# Tuning a nanobody loop against an Mrr-like domain

The target is a restriction system protein Mrr-like N-terminal domain-containing protein from Candidatus Muproteobacteria, possibly just one domain of it.

Target sequence: MNERRFVKQYAKSLSGGPKKFVAILAYLAKGDTSKEVSLNEIEQLWNRTSSKALLGMKFNRFFPTTAKEHGWVNSRKRGLYSLDRSWKDIFSND

Starting nanobody: QVQLQESGGGLVQAGGSLRLSCAASGRTSSIKAMGWFRQAPGKEREFVATVSWSGGSTVYADFVKGRFTLSRDNAKNMVYLQMNSLKPEDTAVYYCGASLLVLRGDPLFFIDYWGQGTQVTVSS

Computed backbone of the complex, before any changes:
Amino acid sequence: MNERRFVKQYAKSLSGGPKKFVAILAYLAKGDTSKEVSLNEIEQLWNRTSSKALLGMKFNRFFPTTAKEHGWVNSRKRGLYSLDRSWKDIFSND
Amino acid sequence: QVQLQESGGGLVQAGGSLRLSCAASGRTSSIKAMGWFRQAPGKEREFVATVSWSGGSTVYADFVKGRFTLSRDNAKNMVYLQMNSLKPEDTAVYYCGASLLVLRGDPLFFIDYWGQGTQVTVSS
Repeated sequence: MNERRFVKQYAKSLSGGPKKFVAILAYLAKGDTSKEVSLNEIEQLWNRTSSKALLGMKFNRFFPTTAKEHGWVNSRKRGLYSLDRSWKDIFSND
Repeated sequence: QVQLQESGGGLVQAGGSLRLSCAASGRTSSIKAMGWFRQAPGKEREFVATVSWSGGSTVYADFVKGRFTLSRDNAKNMVYLQMNSLKPEDTAVYYCGASLLVLRGDPLFFIDYWGQGTQVTVSS
């Protein structure tokens, strides 16, 4: 599945940037909680898919921080993120 | 906490049919989708067909081309794969998968539970 189709199907409908950040990380990590992904790679994918028809918002540097505070992602090294095993909670209704 | 058990695999001649079954047990109330996947020797596991409980939509891989039909029995937490017009290239281990999320596009990394698989072999 390409990144635009994934964003349209899974990320577009998420409420807020922090959940969308987690979805982009999940796509790049292919759901593997042991895989670390650079913030740069996440932001690059975000920027390619930020249009109104897709993510519909610009990347905000607080999104990773908020995602980490919710426990959906982990960061052991600056600029690297991995999925927490709870990451699919972003799809729970608010 | 969910167990999946496949059955119905076997050896069949090209052009033949098989019906696969998958039973879910354990904490099945949390399951939002189930489906079928397959893996041939030396290849990556690939999506065959999925159905989501909410919304009821069924999605098929392009290679299915109407030959396979996924059906479900929500009361029994069962899904079935009716495979018709089988070809030698359909030879693979077929896996049942279950997700705690409604599935849409590429379901593979959203699968939370896997069965052990059932071998399907199609001879020419």

The site is mostly helical. It combines the target's aromatic Phe6, Tyr10, Tyr27, Trp87 and Phe91 with polar Gln9 and Lys88, while loops supply Met1, Lys30 and Gly31. Numbering runs sequentially along each chain and follows no antibody scheme. All structures and outcomes here come from computation, and no affinity has been measured.

The nanobody meets this surface with its CDR3 loop. Its Phe109 rests against target Phe6, Ala26, Tyr27, Lys30, Gly31 and Trp87, and its Phe110 against Phe6, Tyr10, Trp87 and Phe91. Binder Leu101 lies on target Lys88 and Phe91, and binder Asp112 forms a salt bridge with that same lysine.

Each candidate is built from, and compared with, the best design so far, called the template. Substitutions are always in the binder, and in CDR3 unless noted.

## 1. Asp106 to Asn, Phe109 to His

Changing Asp106 to Asn and Phe109 to His gives a poorer predicted binder. In the template, Asp106 touches target Met1, and Phe109 fills the patch around target Tyr27 and Trp87. The candidate cannot be placed reliably, so its contacts are unknown. A smaller, more polar ring may suit that patch less well, though the lost charge at 106 could also matter.

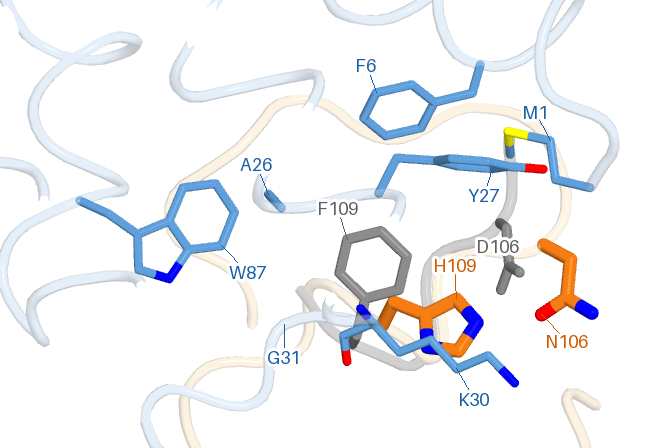
Phe109 to His and Asp106 to Asn, with old side chains in gray, new ones in orange, and target residues including Met1, Phe6, Tyr27 and Trp87 in blue. Each close-up shows one of several predicted models, with close polar atoms joined by dashes; only those that persist from model to model count as bonds in the text.

## 2. Leu101 to Ile, Arg104 to Tyr

Leu101 to Ile with Arg104 to Tyr is predicted to be deleterious. Leu101 sits against target Lys88 and Phe91. Arg104 lies along target Gln9 and hydrogen bonds to its backbone, while its own backbone bonds to target Tyr10. The pair moves a hydrophobic branch point and trades a flexible cation for a ring, but without a dependable pose the cause of the decline stays open.

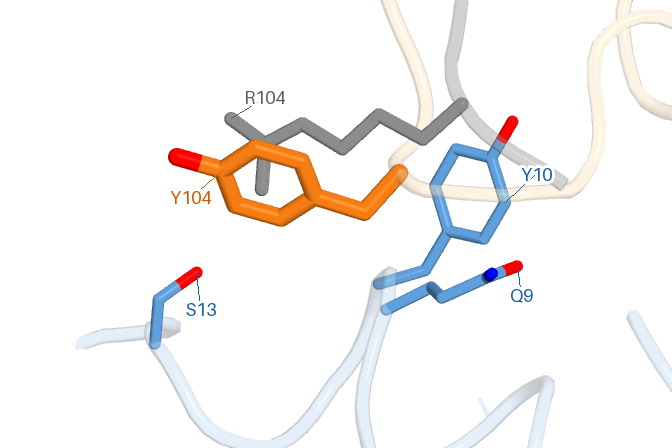
Arg104 to Tyr, overlaid on the template's pose beside target Gln9, Tyr10 and Ser13.

## 3. Leu101 to Gly

On its own, Leu101 to Gly is expected to hurt. Glycine has no side chain to lay against target Phe91 or the hydrocarbon stem of Lys88, and it makes a loop more flexible. Either effect could explain why the candidate finds no clear position on the target.

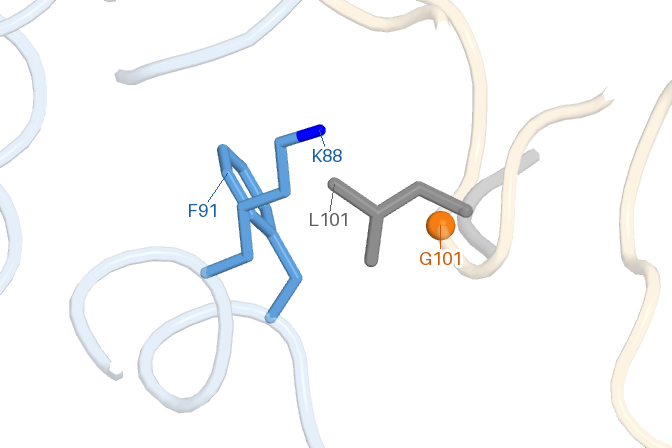
Leu101 to Gly, superimposed on the template's pose with target Lys88 and Phe91.

## 4. Ile111 to Glu, Asp112 to Gln

With Ile111 to Glu and Asp112 to Gln, the modelled interface deteriorates. Ile111 only grazes target Lys88, whereas Asp112 pairs with its charge. The substitutions effectively move the acid one position along the loop. The new geometry is uncertain, but a plausible reading is that Glu111 cannot stand in for the original salt bridge.

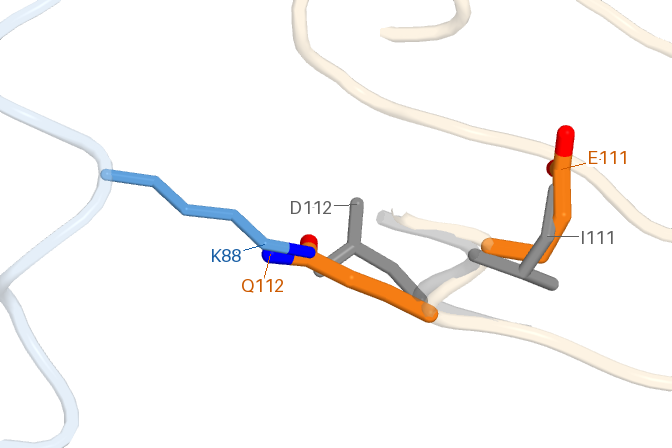
Asp112 to Gln and Ile111 to Glu, laid onto the template's pose near target Lys88.

## 5. Phe109 to Leu, Asp112 to Glu

The candidate carrying Phe109 to Leu and Asp112 to Glu is a poorer predicted binder. Leucine stays hydrophobic but lacks the broad ring that meets target Phe6, Tyr27 and Trp87. Glutamate keeps the charge that pairs with target Lys88, on a longer arm. Shape or reach may therefore matter, though there is no trustworthy pose to show where.

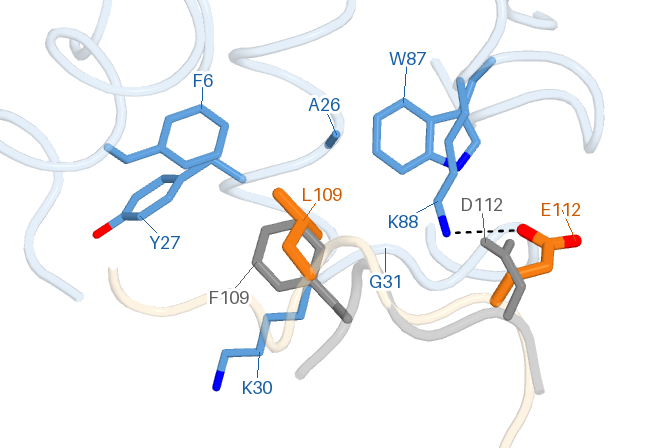
Phe109 to Leu and Asp112 to Glu, with target residues including Phe6, Tyr27, Trp87 and Lys88.

## 6. Leu103 to Tyr, Asp106 to Asn

Together, Leu103 to Tyr and Asp106 to Asn are expected to hurt. Leu103 just brushes target Tyr10, and Asp106 meets target Met1; their replacements cannot be located with confidence. Both candidates containing Asn106 fare poorly, which hints that the acid is useful, although each carries another substitution too.

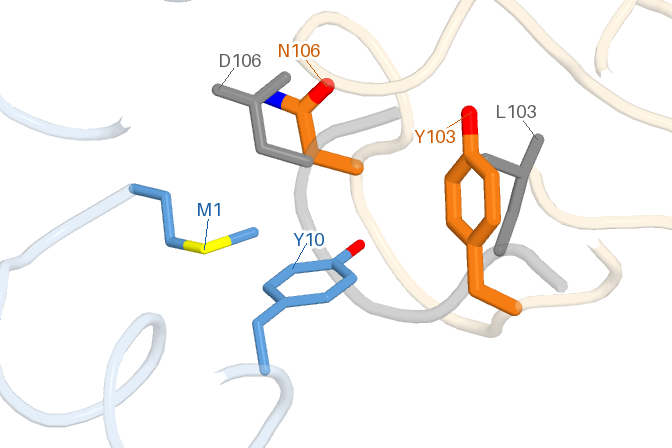
Asp106 to Asn and Leu103 to Tyr, with target Met1 and Tyr10.

## 7. Leu101 to Glu, Phe110 to Ser

Substituting Leu101 to Glu and Phe110 to Ser is predicted to be deleterious. Both original side chains touch target Phe91, and Phe110 also reaches Phe6, Tyr10 and Trp87. No convincing complex emerges. Polar replacements probably cover this aromatic surface badly, even with target Lys88 nearby as a possible partner for the glutamate.

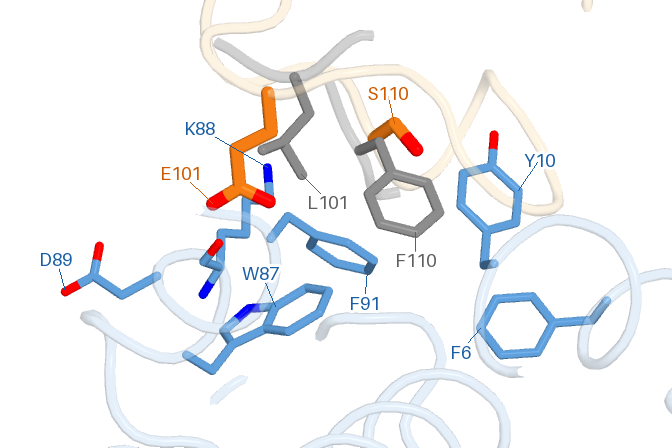
Phe110 to Ser and Leu101 to Glu, overlaid on the template's pose with target residues including Phe6, Tyr10, Trp87, Lys88 and Phe91.

## 8. Arg104 to Met, Phe109 to Arg

After Arg104 to Met and Phe109 to Arg, the modelled interface deteriorates. Methionine cannot reproduce arginine's side-chain hydrogen bond to target Gln9. Arginine at 109 would bring a positive charge into a largely nonpolar patch beside target Lys30. Both are possible costs, but the pose is too uncertain to confirm either.

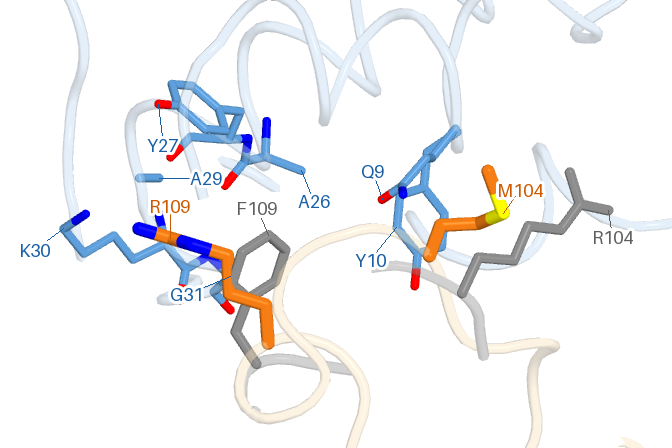
Arg104 to Met and Phe109 to Arg, placed on the template's pose with target residues including Gln9, Tyr10, Tyr27 and Lys30.

## 9. Ala33 to Ser, Leu101 to Ile

Combining Ala33 to Ser, in CDR1, with Leu101 to Ile yields a better predicted binder. Position 33 makes no consistent contact before or after, and Ile101 meets target Lys88 and Phe91 just as leucine does.

The differences appear elsewhere. Binder Leu108 gains contact with target Met1 and Phe6, while binder Arg104 loses its hydrogen bond to the backbone of target Gln9. This suggests that the loop settles differently, perhaps through isoleucine's branching near the backbone or an indirect effect of serine. Neither can take sole credit, and both enter the template.

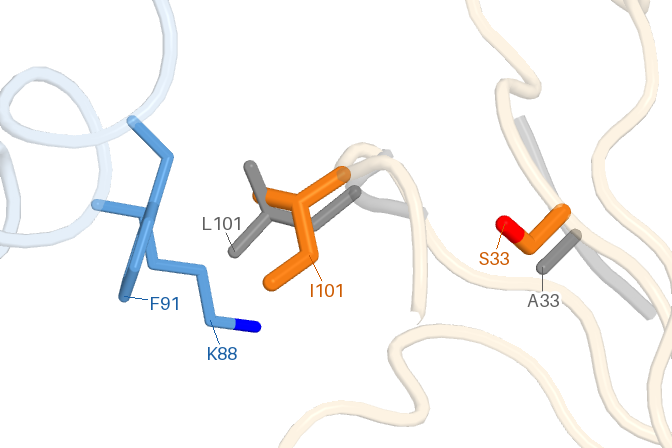
Leu101 to Ile and Ala33 to Ser, with target Lys88 and Phe91.

## 10. Arg104 to Asn, Leu108 to Trp

On the new template, Arg104 to Asn plus Leu108 to Trp is expected to hurt. Arg104 now only skims target Gln9 and Tyr10, while Leu108 leans on target Met1 and Phe6. Tryptophan may be too bulky there, or asparagine too short to reach the helix. The candidate has no reliable pose to settle the question.

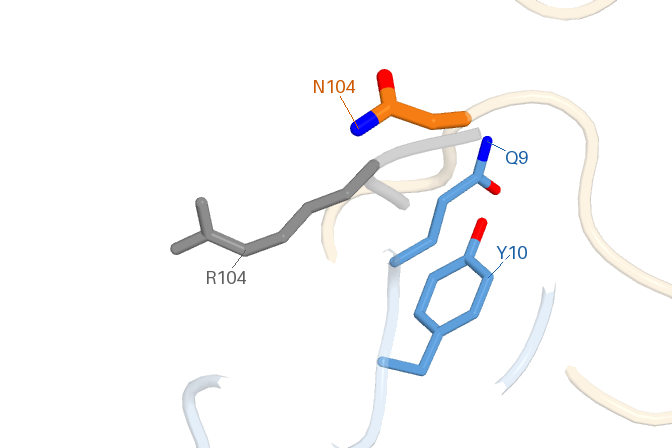
Arg104 to Asn, beside target Gln9 and Tyr10.

## 11. Arg104 to Leu, Gly105 to Phe

Arg104 to Leu and Gly105 to Phe make a poorer predicted binder. Both template residues lightly touch target Gln9 and Tyr10, and making them hydrophobic leaves the binder's placement unresolved. Glycine permits turns that other residues resist, so phenylalanine may distort the loop or crowd the helix.

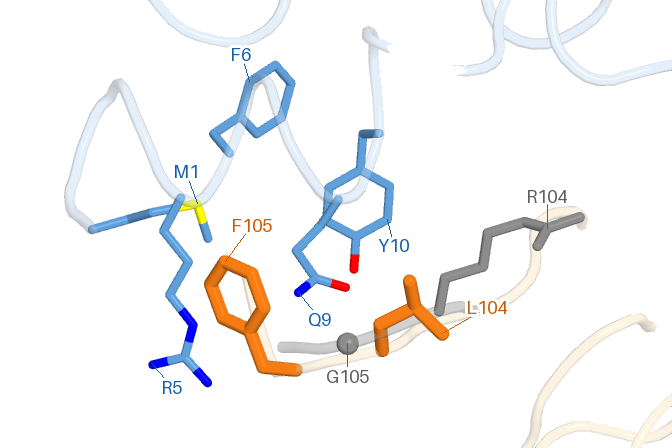
Gly105 to Phe and Arg104 to Leu, with target Met1, Arg5, Phe6, Gln9 and Tyr10.

## 12. Leu100 to Lys, Leu108 to Ile

The pairing of Leu100 to Lys and Leu108 to Ile is predicted to be roughly neutral. Position 100 has no lasting contact in either form. Ile108 gives up leucine's contacts with target Met1 and Phe6, and binder Phe109 loses target Tyr27, but binder Pro107 comes to rest on target Tyr10. The gain may offset the losses. The template is unchanged.

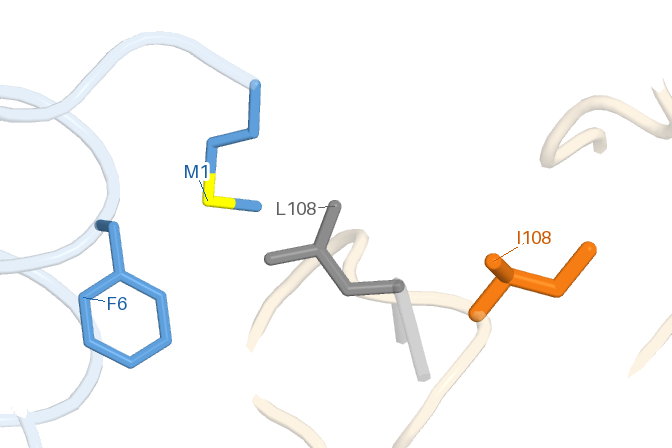
Leu108 to Ile, with target Met1 and Phe6.

## 13. Arg104 to Ile, Phe110 to Glu

With Arg104 to Ile and Phe110 to Glu, the modelled interface deteriorates sharply. Arg104 has only marginal contacts in the template, but Phe110 sits among target Phe6, Tyr10, Trp87 and Phe91. Burying a carboxylate among those rings would strip away its water with little in return. That is the likelier cause, though the substitutions are not separated and no credible pose results.

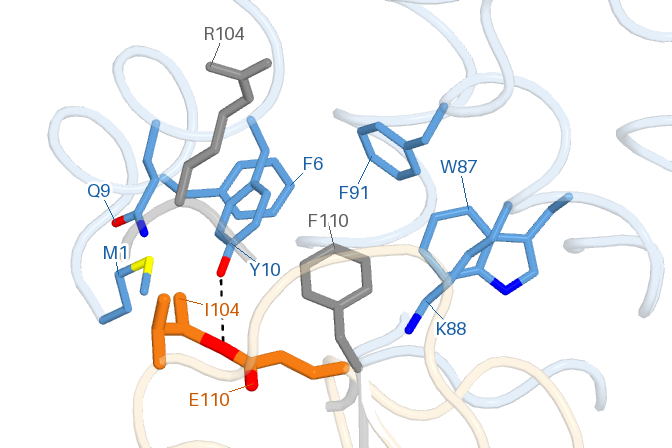
Phe110 to Glu and Arg104 to Ile, with target residues including Phe6, Gln9, Tyr10, Trp87 and Phe91.

## 14. Leu103 to Ile, Arg104 to Tyr

Leu103 to Ile alongside Arg104 to Tyr is predicted to be beneficial. Position 103 still only brushes target Tyr10. Tyr104, however, lies against target Gln9 and Tyr10, and its backbone hydrogen bonds to the latter. Further along, binder Asp106 gains a salt bridge with target Arg5, and binder Pro107 takes over from Leu108 on target Met1 and Phe6.

A flat ring may fit this helix better than a mobile arginine, but only in the right setting. Candidate 2 also has Ile101 and Tyr104 and fares poorly, so Ser33, Ile103 or both seem to make the difference. Both new substitutions are carried forward.

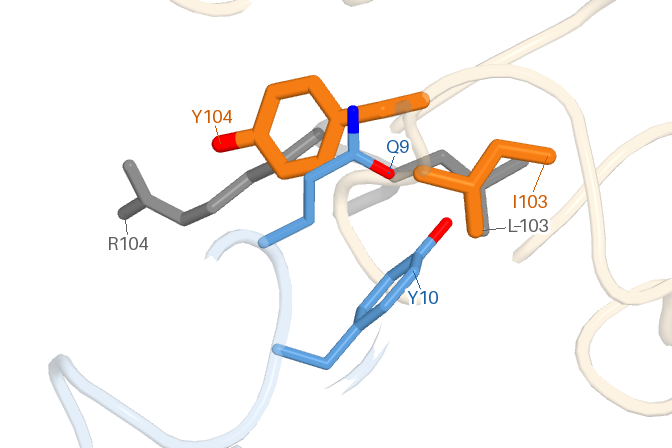
Arg104 to Tyr and Leu103 to Ile, with target Gln9 and Tyr10.

## 15. Ile103 to Phe, Gly105 to Glu

Changing Ile103 to Phe and Gly105 to Glu is expected to hurt. Despite its size, Phe103 still only grazes target Tyr10, and Glu105 loses glycine's light touch on that residue. Binder Ile101 gains contact with it, so the contacts do not clearly explain the result. As in candidate 11, losing glycine may strain the loop. Neither substitution is kept.

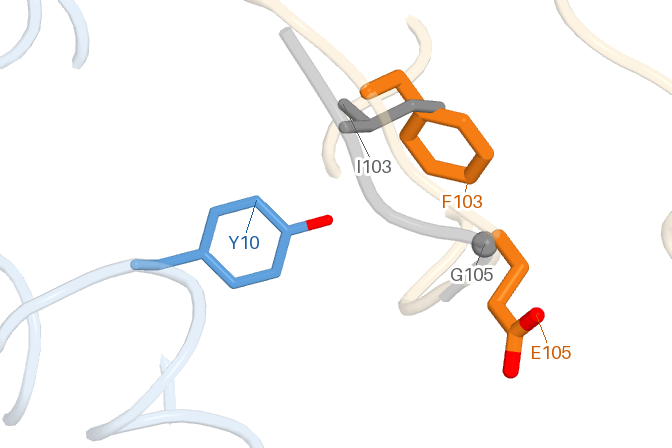
Gly105 to Glu and Ile103 to Phe, with target Tyr10.

## 16. Phe110 to Leu

With the single substitution Phe110 to Leu, the modelled interface improves. Phenylalanine touches target Phe6, Tyr10, Trp87 and Phe91, and of these leucine retains only Tyr10. Its backbone, though, hydrogen bonds to target Lys88, a bond seen in the starting design but absent from the template. A smaller hydrophobic side chain may let the backbone sit more favorably. Leu110 joins the template.

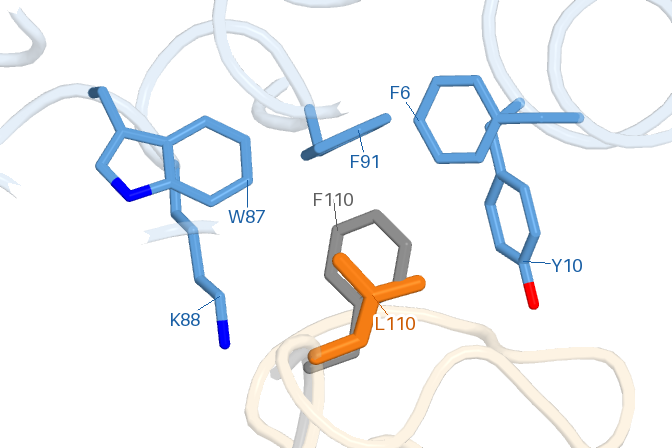
Phe110 to Leu, with target Phe6, Tyr10, Trp87, Lys88 and Phe91.

## The resulting design

Candidate 16 is the best overall, carrying Ala33 to Ser, Leu101 to Ile, Leu103 to Ile, Arg104 to Tyr and Phe110 to Leu. It is a far better predicted binder than the start, although confidence in its modelled interface is moderate.

Final sequence: QVQLQESGGGLVQAGGSLRLSCAASGRTSSIKSMGWFRQAPGKEREFVATVSWSGGSTVYADFVKGRFTLSRDNAKNMVYLQMNSLKPEDTAVYYCGASLIVIYGDPLFLIDYWGQGTQVTVSS

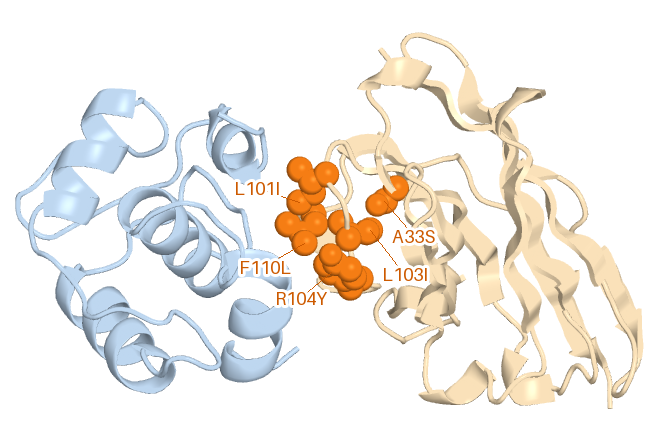
The whole final complex, with the target in pale blue, the binder in pale orange and side chains that differ from the start as orange spheres.

## What this target wants from a binder

The predictions favor a CDR3 that covers the target's aromatic surface with well-fitted hydrophobic side chains. Binder Phe109 spans the patch around target Phe6, Tyr27 and Trp87. Binder Ile101 meets target Phe91, and binder Pro107 covers target Met1, Phe6 and Tyr10. In the final loop, leucine is preferred to phenylalanine at 110, and tyrosine at 104 suits target Gln9 and Tyr10 when accompanied by Ser33, Ile101 and Ile103.

They also favor acids that reach the target's positive charges, with binder Asp106 facing Arg5 and binder Asp112 facing Lys88, and a backbone able to hydrogen bond to target Tyr10 and Lys88.

They argue against removing the side chain at 101. Less directly, because the evidence comes from paired substitutions, they discourage polar residues at 110, large rings at 103 or 108, and replacing Gly105, Phe109 or either aspartate.